Design review: a nanobody against a nuclear transport factor 2 family protein

The starting design is a nanobody (VHH) modelled against a nuclear transport factor 2 family protein from Pseudoalteromonas xiamenensis. Its CDR3 reaches into a largely aromatic pocket, with CDR1 and CDR2 along the rim. Every structure and binding effect described here is computed rather than measured, and residues are numbered sequentially along each chain, not by an antibody scheme.

Target sequence: MKRFLGLILVMLCTSVSANDSLQSTVDAYFSTYAKRTDFETFMAFYAEEATLKDVVYGYVAKNKAQIASFFDWSSGQFSTLDSQPTLTITQQMINQHSVVTKGTFNVFSFNGKTMGPWEFVIWQEFNASGKIVLQEDWINYTPKKIMVGE

Starting nanobody: QVQLVESGGGLVQAGGSLRLSCAASGAGSNFFGMTWFRQAPGKEREFVAAVTQVTSSTTYLPSVKGRFTISRDNAKNTVYLQMSSLKPEDTAVYYCGGEKLSRFAPGEGYFYWGQGTQVTVSS

Predicted structure:
Amino acid sequence: MKRFLGLILVMLCTSVSANDSLQSTVDAYFSTYAKRTDFETFMAFYAEEATLKDVVYGYVAKNKAQIASFFDWSSGQFSTLDSQPTLTITQQMINQHSVVTKGTFNVFSFNGKTMGPWEFVIWQEFNASGKIVLQEDWINYTPKKIMVGE
Amino acid sequence: QVQLVESGGGLVQAGGSLRLSCAASGAGSNFFGMTWFRQAPGKEREFVAAVTQVTSSTTYLPSVKGRFTISRDNAKNTVYLQMSSLKPEDTAVYYCGGEKLSRFAPGEGYFYWGQGTQVTVSS
Repeated sequence: MKRFLGLILVMLCTSVSANDSLQSTVDAYFSTYAKRTDFETFMAFYAEEATLKDVVYGYVAKNKAQIASFFDWSSGQFSTLDSQPTLTITQQMINQHSVVTKGTFNVFSFNGKTMGPWEFVIWQEFNASGKIVLQEDWINYTPKKIMVGE
Repeated sequence: QVQLVESGGGLVQAGGSLRLSCAASGAGSNFFGMTWFRQAPGKEREFVAAVTQVTSSTTYLPSVKGRFTISRDNAKNTVYLQMSSLKPEDTAVYYCGGEKLSRFAPGEGYFYWGQGTQVTVSS
């Protein structure tokens, strides 16, 4: 009796389809990013061999450690205006292993300087384990820093 | 720990050439741009040349423009300063510096310095 009820509860808890797991994973990724408080959980979404490209600045991170250095939420003083989340999503498309997310990084202060808002498109590819293996970020940085010759 | 290490300095006759290297190592050695400075004894540190990550745009101190060339090898994570037509006035310790690139602080990151390499130009 109790073992049969336990099997039913386990089967009900595991009835989430494989198709829902990518949606749940990417929702958790952006929720973690928007809160910007748990860097260990944020980095756990990346595979060890993951690559990330920042398209506007031309930076390429070639593994998870370089991605972590690029994001490093412990560096500097960061805050958003009026307790807004770090980002807001406006549109998202999910197909098998690929996710494309459009949104805005909300206005923020970093070390006393006001930046944003930054409109973005983020493209992510996931492996069979639900980890990010490739990410490409198109971010409209404002202000944009460029070193130009006189 | 990010480290910048300069090399390639030395003693050279006026009119000669040297190639300086700045190798970046360690986790987080991604830089927005790399800059060469120099300091002669009793003088303030002086900008020499800079190159950006994104466009490979270059900027030069006017007195070295046409004689010095800054370049970058991303595969080796190294920046070079090719110096030609050297003059005694170019005698200095040459330093490389970098501004770390990060997601929420592009160009507002910590500025890193190497230990320097001596260049001496004899007449």

Binder R103 forms salt bridges with target D54 and D137 and hydrogen bonds with target Y33 and Y141. Its neighbour F104 nestles among target Y33, F78, F105 and F108, while binder L101 and P106 flank them against target Y57. Further out, binder E99 and E108 pair with target K145 and K113. Each candidate below mutates the binder template, meaning the best design so far.

Candidate 1. Changing T to K at position 55 and K to R at position 100 produces equivalent predicted binding to the template. Position 55, in CDR2, makes no lasting contact with either side chain. In CDR3, K100 hydrogen-bonds to target S69, whereas arginine only grazes target S69, D72 and S75. The bond appears dispensable here, and the template is unchanged.

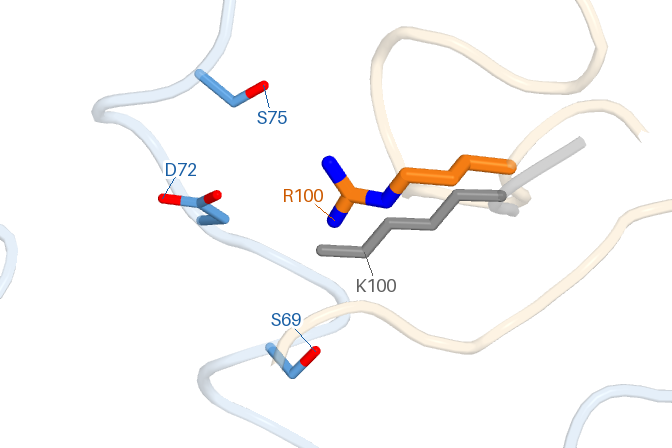
K to R at binder position 100 near target S69, D72 and S75, with the old side chain gray, the new one orange and target residues blue, as in all close-ups. In every panel, a dashed line is a polar contact in that particular model; the text follows the consensus of the predictions, so the two can differ.

Candidate 2. A to Q at position 27 with P to V at position 106 is probably a neutral change, by the prediction. Position 27, in CDR1, only skims the target either way. In CDR3, valine keeps proline's contacts with target Y57 and Y141 but not W118. Binder L101 also leaves target F70, and binder G107 loses its backbone hydrogen bond to target K145. These losses carry no evident cost, but neither mutation is adopted.

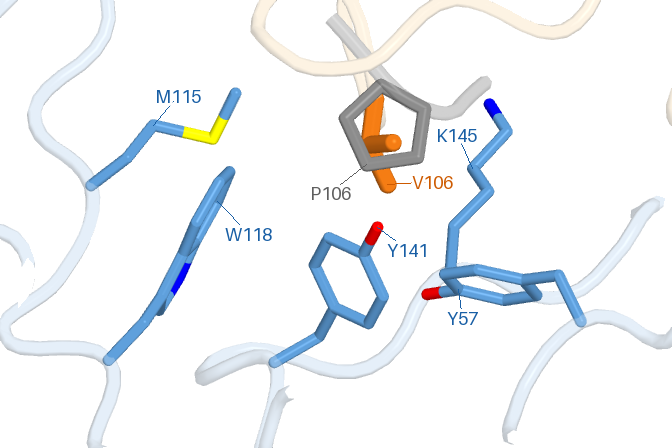
P to V at binder position 106, with target Y57, M115, W118, Y141 and K145.

Candidate 3. The variant with G to D at position 28 and E to Q at position 99 is predicted to bind better. In CDR1, D28 hydrogen-bonds to target S69, as the glycine backbone did. In CDR3, Q99 gives up the salt bridge to target K145 and lies against target M147, a greasy neighbour that should suit an amide better than a charge. Binder N30 gains hydrogen bonds to target Q66 and the V60 backbone, which may outweigh the contacts that binder F32 and T52 lose along target residues 145 to 147. Neither mutation can be credited alone, and both enter the template.

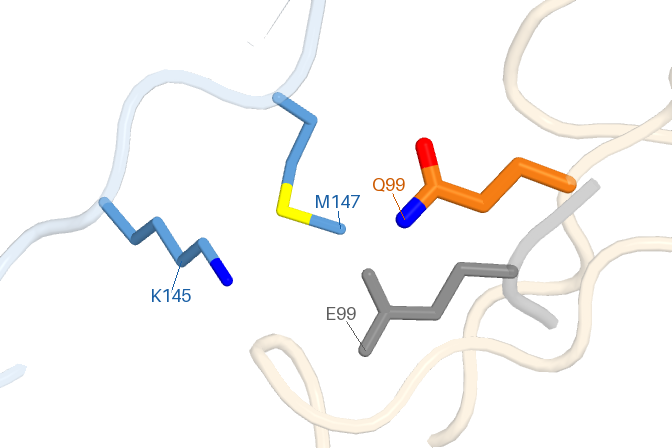
E to Q at binder position 99, with target K145 and M147.

Candidate 4. After A to I at position 50 and T to I at position 59, modelled binding moves sharply downward. The complex can no longer be placed reliably, so there are no new contacts to read. In the template's CDR2, A50 lightly touches target V148 and G149, and T59 has no steady partner. A branched side chain may not fit at 50, but that is a guess, and the template stays.

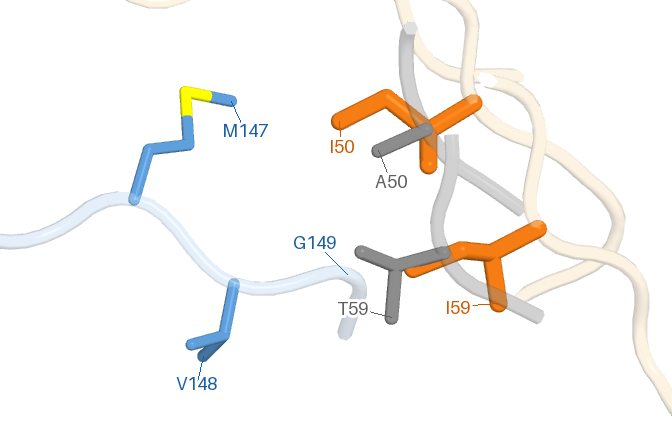
A to I at binder position 50 and T to I at position 59, with target M147, V148 and G149.

Candidate 5. Changing N to D at position 30 and Q to R at position 99 produces much looser predicted binding. N30, in CDR1, hydrogen-bonds to target Y59, Q66 and the V60 backbone. Aspartate keeps only the Y59 bond, plausibly because it lacks the amide's hydrogen donor. R99 still rests on target M147, but binder F32, F47 and P106 lose contact with target Y57, G149 and Y141, respectively. Either mutation could contribute, and both are dropped.

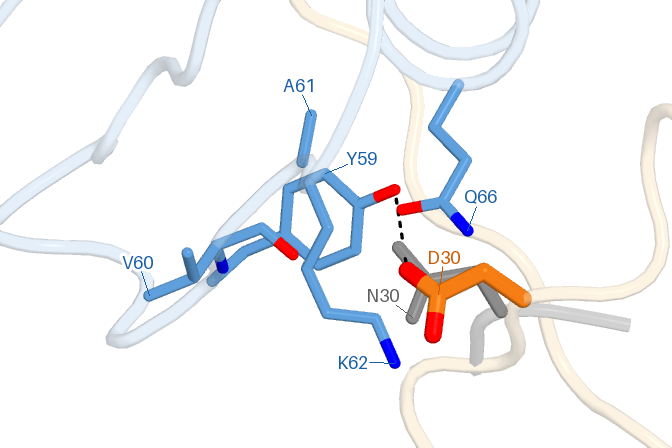
N to D at binder position 30, with target Y59, V60, A61, K62 and Q66.

Candidate 6. F to Y at position 32, on its own, probably makes a better binder according to the model. This CDR1 ring stays against target Y57 and Y59, and the added hydroxyl offers a hydrogen bond to the Y57 backbone. That bond likely explains the gain, which comes even though the ring leaves target M147 and V148 and binder G107 loses its bond to target K145. Y32 joins the template.

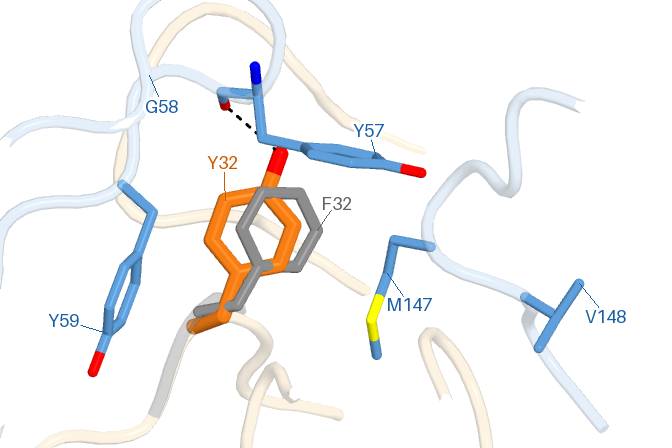
F to Y at binder position 32, with target Y57, G58, Y59, M147 and V148.

Candidate 7. The variant with N to D at position 30 and L to I at position 101 is predicted to bind far worse. In CDR3, isoleucine keeps leucine's hydrophobic contacts with target Y57, Y59 and F70. D30, however, loses all of asparagine's hydrogen bonds and merely brushes target Q66. Position 30 is the likelier cause, and the template is retained.

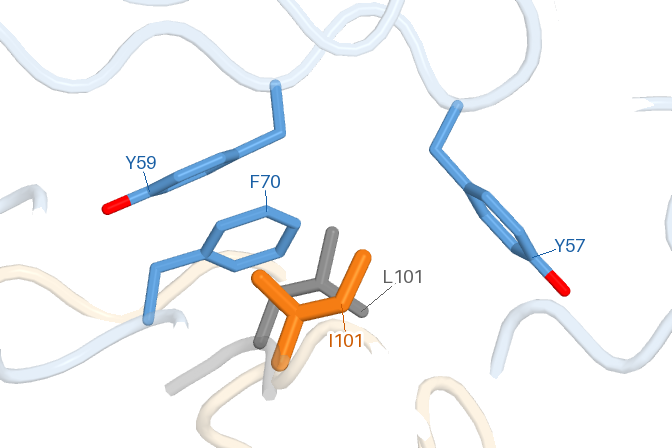
L to I at binder position 101, with target Y57, Y59 and F70.

Candidate 8. With F to P at position 104 and Y to T at position 110, both in CDR3, computed binding moves downward. Proline touches target F78, F108 and F110 but loses phenylalanine's contacts with target Y33 and R36. The binder shifts, bringing its A105 against target M115 and breaking the Y32 hydrogen bond. Binder position 110 has no steady contact either way, so an underfilled aromatic pocket is the more plausible explanation. Neither mutation is kept.

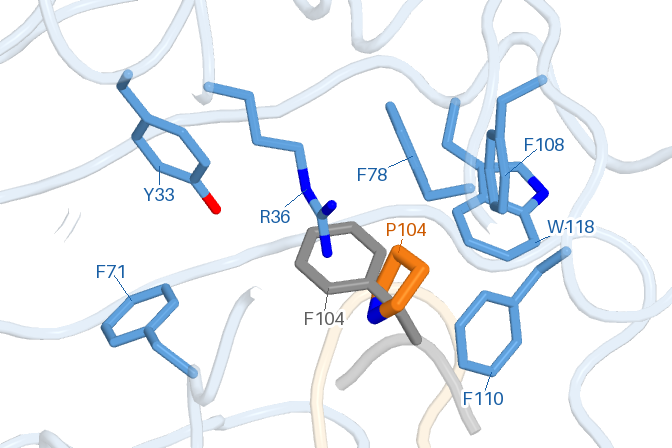
F to P at binder position 104, with target Y33, R36, F71, F78, F108, F110 and W118.

Candidate 9. Changing G to D at position 33 and G to K at position 107 produces much weaker predicted binding. D33, in CDR1, loses glycine's faint contact with target M147, and K107, in CDR3, only skims target Y57. The binder repositions, with its V54 meeting target Y59 and V60 while its F47 and Q99 leave target G149 and M147. The loops may need glycine's small size or backbone freedom at one or both sites. The template stands.

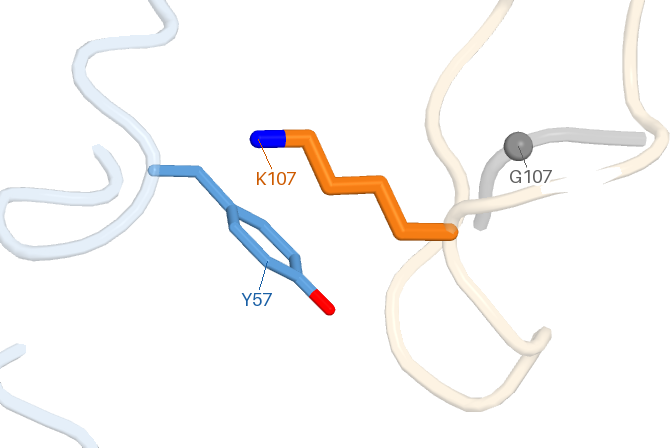
G to K at binder position 107, with target Y57.

Candidate 10. N to Q at position 30 with G to V at position 107 probably makes a far worse binder, the model suggests. The longer amide still hydrogen-bonds to target Q66 and the V60 backbone, but no longer to Y59. V107 leans on target K145, and CDR3 contacts rearrange: binder S102 gains hydrogen bonds to target F70 and K145, while binder K100 loses its bond to target S69. The contacts alone do not explain so large a drop, and the pair is discarded.

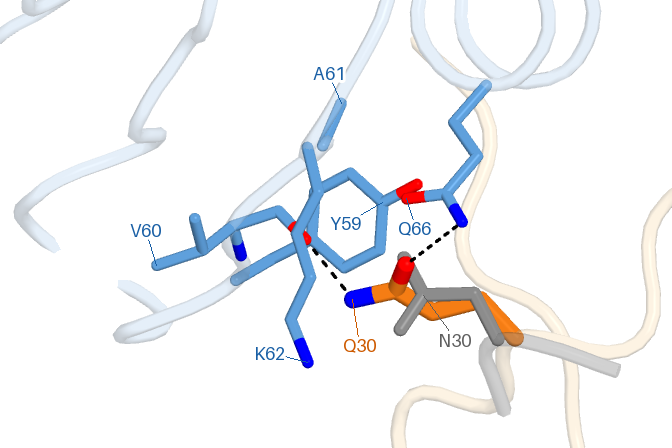
N to Q at binder position 30, with target Y59, V60, A61, K62 and Q66.

Candidate 11. The variant with T to S at position 55 shows no predicted gain or loss. Neither side chain holds a contact with the target, which fits the tolerance for lysine here in candidate 1. The template keeps threonine.

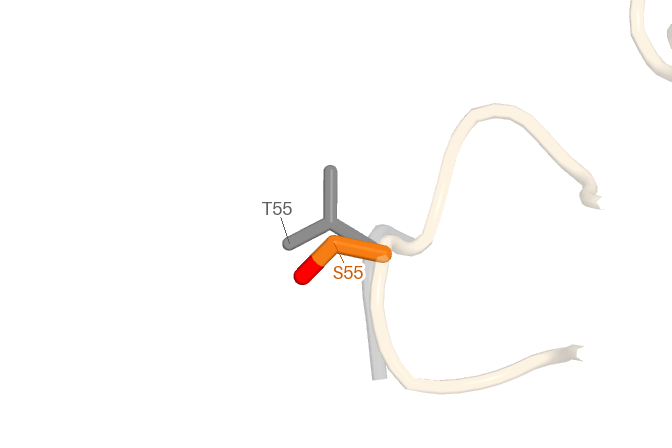
T to S at binder position 55, with no target residue close enough to draw.

Candidate 12. After Y to F at position 32 and F to Y at position 111, modelled binding moves downward. F32 still sits against target Y57 and Y59 but cannot hydrogen-bond to the Y57 backbone. Y111, in CDR3, adds only glancing contact with target V148 and G149. The result mirrors candidate 6 and supports a role for the hydroxyl at 32, so the template keeps Y32 and F111.

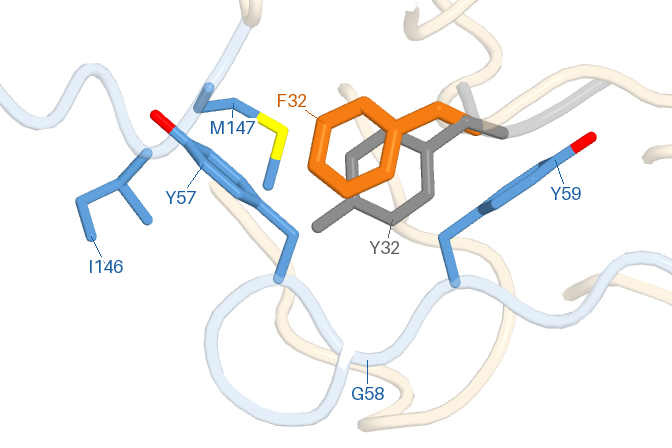
Y to F at binder position 32, with target Y57, G58, Y59, I146 and M147.

Candidate 13. Changing S to D at position 57 and Y to K at position 110 produces tighter predicted binding. Neither site, in CDR2 and CDR3 respectively, steadily touches the target before or after. Elsewhere, the binder's N30 backbone gains a hydrogen bond to target Y59, and its Y32 gains contact with target I146 and V148, while its F47 and Q99 leave target G149 and M147. The benefit seems indirect, perhaps through loop positioning, and cannot be assigned to either mutation. Both enter the template.

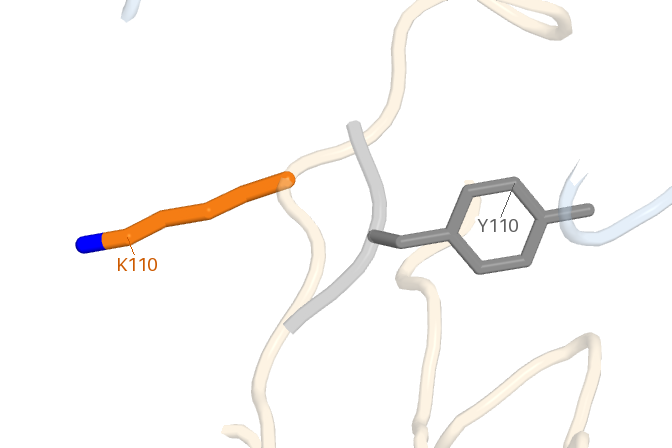
Y to K at binder position 110, with the old binder laid onto the new pose and no target residue close enough to draw.

Candidate 14. N to S at position 30 with T to D at position 59 is predicted to give a far worse binder. Serine, probably too short to bridge the site, loses the hydrogen bonds to target Y59, V60 and Q66. Binder D59 loses threonine's slight contact with target M147 and E150, and may be repelled by the latter. Binder Y32 also leaves target I146 and V148, and new contacts from binder F37 and Q99 evidently do not compensate. The template is unchanged.

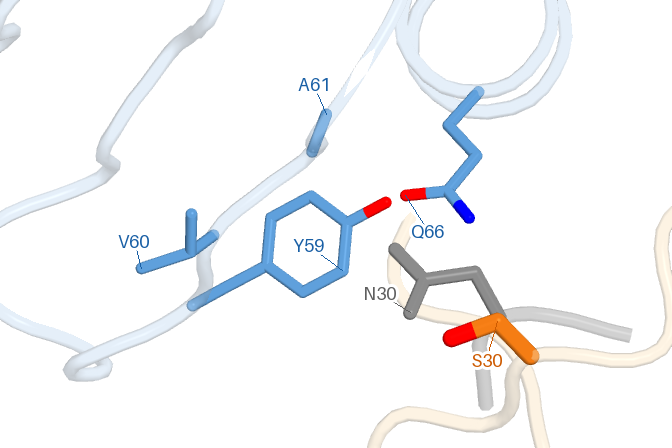
N to S at binder position 30, with target Y59, V60, A61 and Q66.

Candidate 15. The variant with S to D at position 102 and P to I at position 106, both in CDR3, is predicted to bind worse. Where serine grazed target F70, aspartate skims target residues 69 to 72 and S75, putting like charges close together at target D72. I106 keeps target Y57, W118 and Y141 but trades I146 for K145. Binder L101 and F104 gain contacts, while binder N30 loses its backbone bond to target Y59. Since valine was tolerated at 106 in candidate 2, the aspartate is a reasonable suspect, though not isolated. Neither mutation is kept.

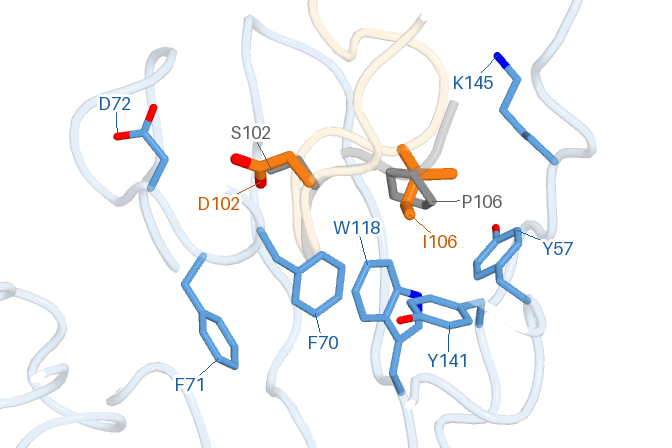
P to I at binder position 106 and S to D at position 102, with target Y57, F70, F71, D72, W118, Y141 and K145.

The best design overall is candidate 13, which carries D28, Y32, D57, Q99 and K110. It is predicted to bind far better than the start, and its interface is modelled with confidence.

Final nanobody: QVQLVESGGGLVQAGGSLRLSCAASGADSNFYGMTWFRQAPGKEREFVAAVTQVTSDTTYLPSVKGRFTISRDNAKNTVYLQMSSLKPEDTAVYYCGGQKLSRFAPGEGKFYWGQGTQVTVSS

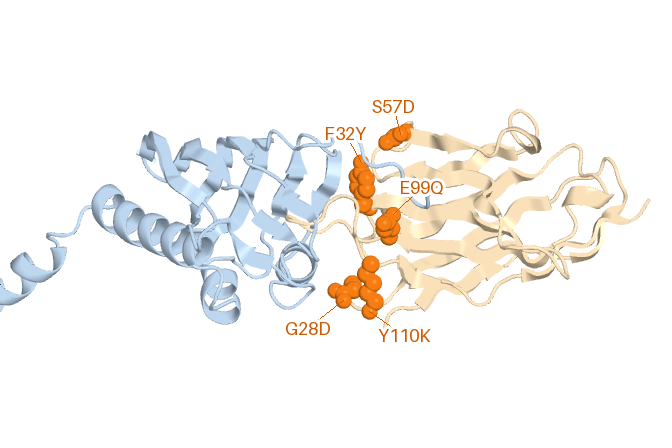
The whole final complex, with the target pale blue, the binder pale orange and the side chains that differ from the start as orange spheres.

For this target, the predictions favor a CDR3 that fills the pocket. Binder R103, never varied, supplies a positive charge for target D54 and D137. A large aromatic at binder position 104 suits the cluster around target Y33, F78 and F108, and hydrophobic residues at 101 and 106 cover target Y57.

On the rim, the predictions favor asparagine at binder position 30, bonding to target Y59, V60 and Q66, and tyrosine at 32, the only gain traced to a single mutation. Binder D28 with Q99, and D57 with K110, are supported only as pairs. Binder position 55 tolerates both lysine and serine.

The changes to avoid are replacing binder N30 or G107, putting proline at 104 and removing the hydroxyl at 32. Bulk at 50, aspartate at 33 or 102, and substitutions at 59 also deserve caution. Each of these appeared alongside another mutation, so individual blame is inferred, but the evidence is most consistent at position 30, where every candidate that replaces asparagine is predicted to bind far worse.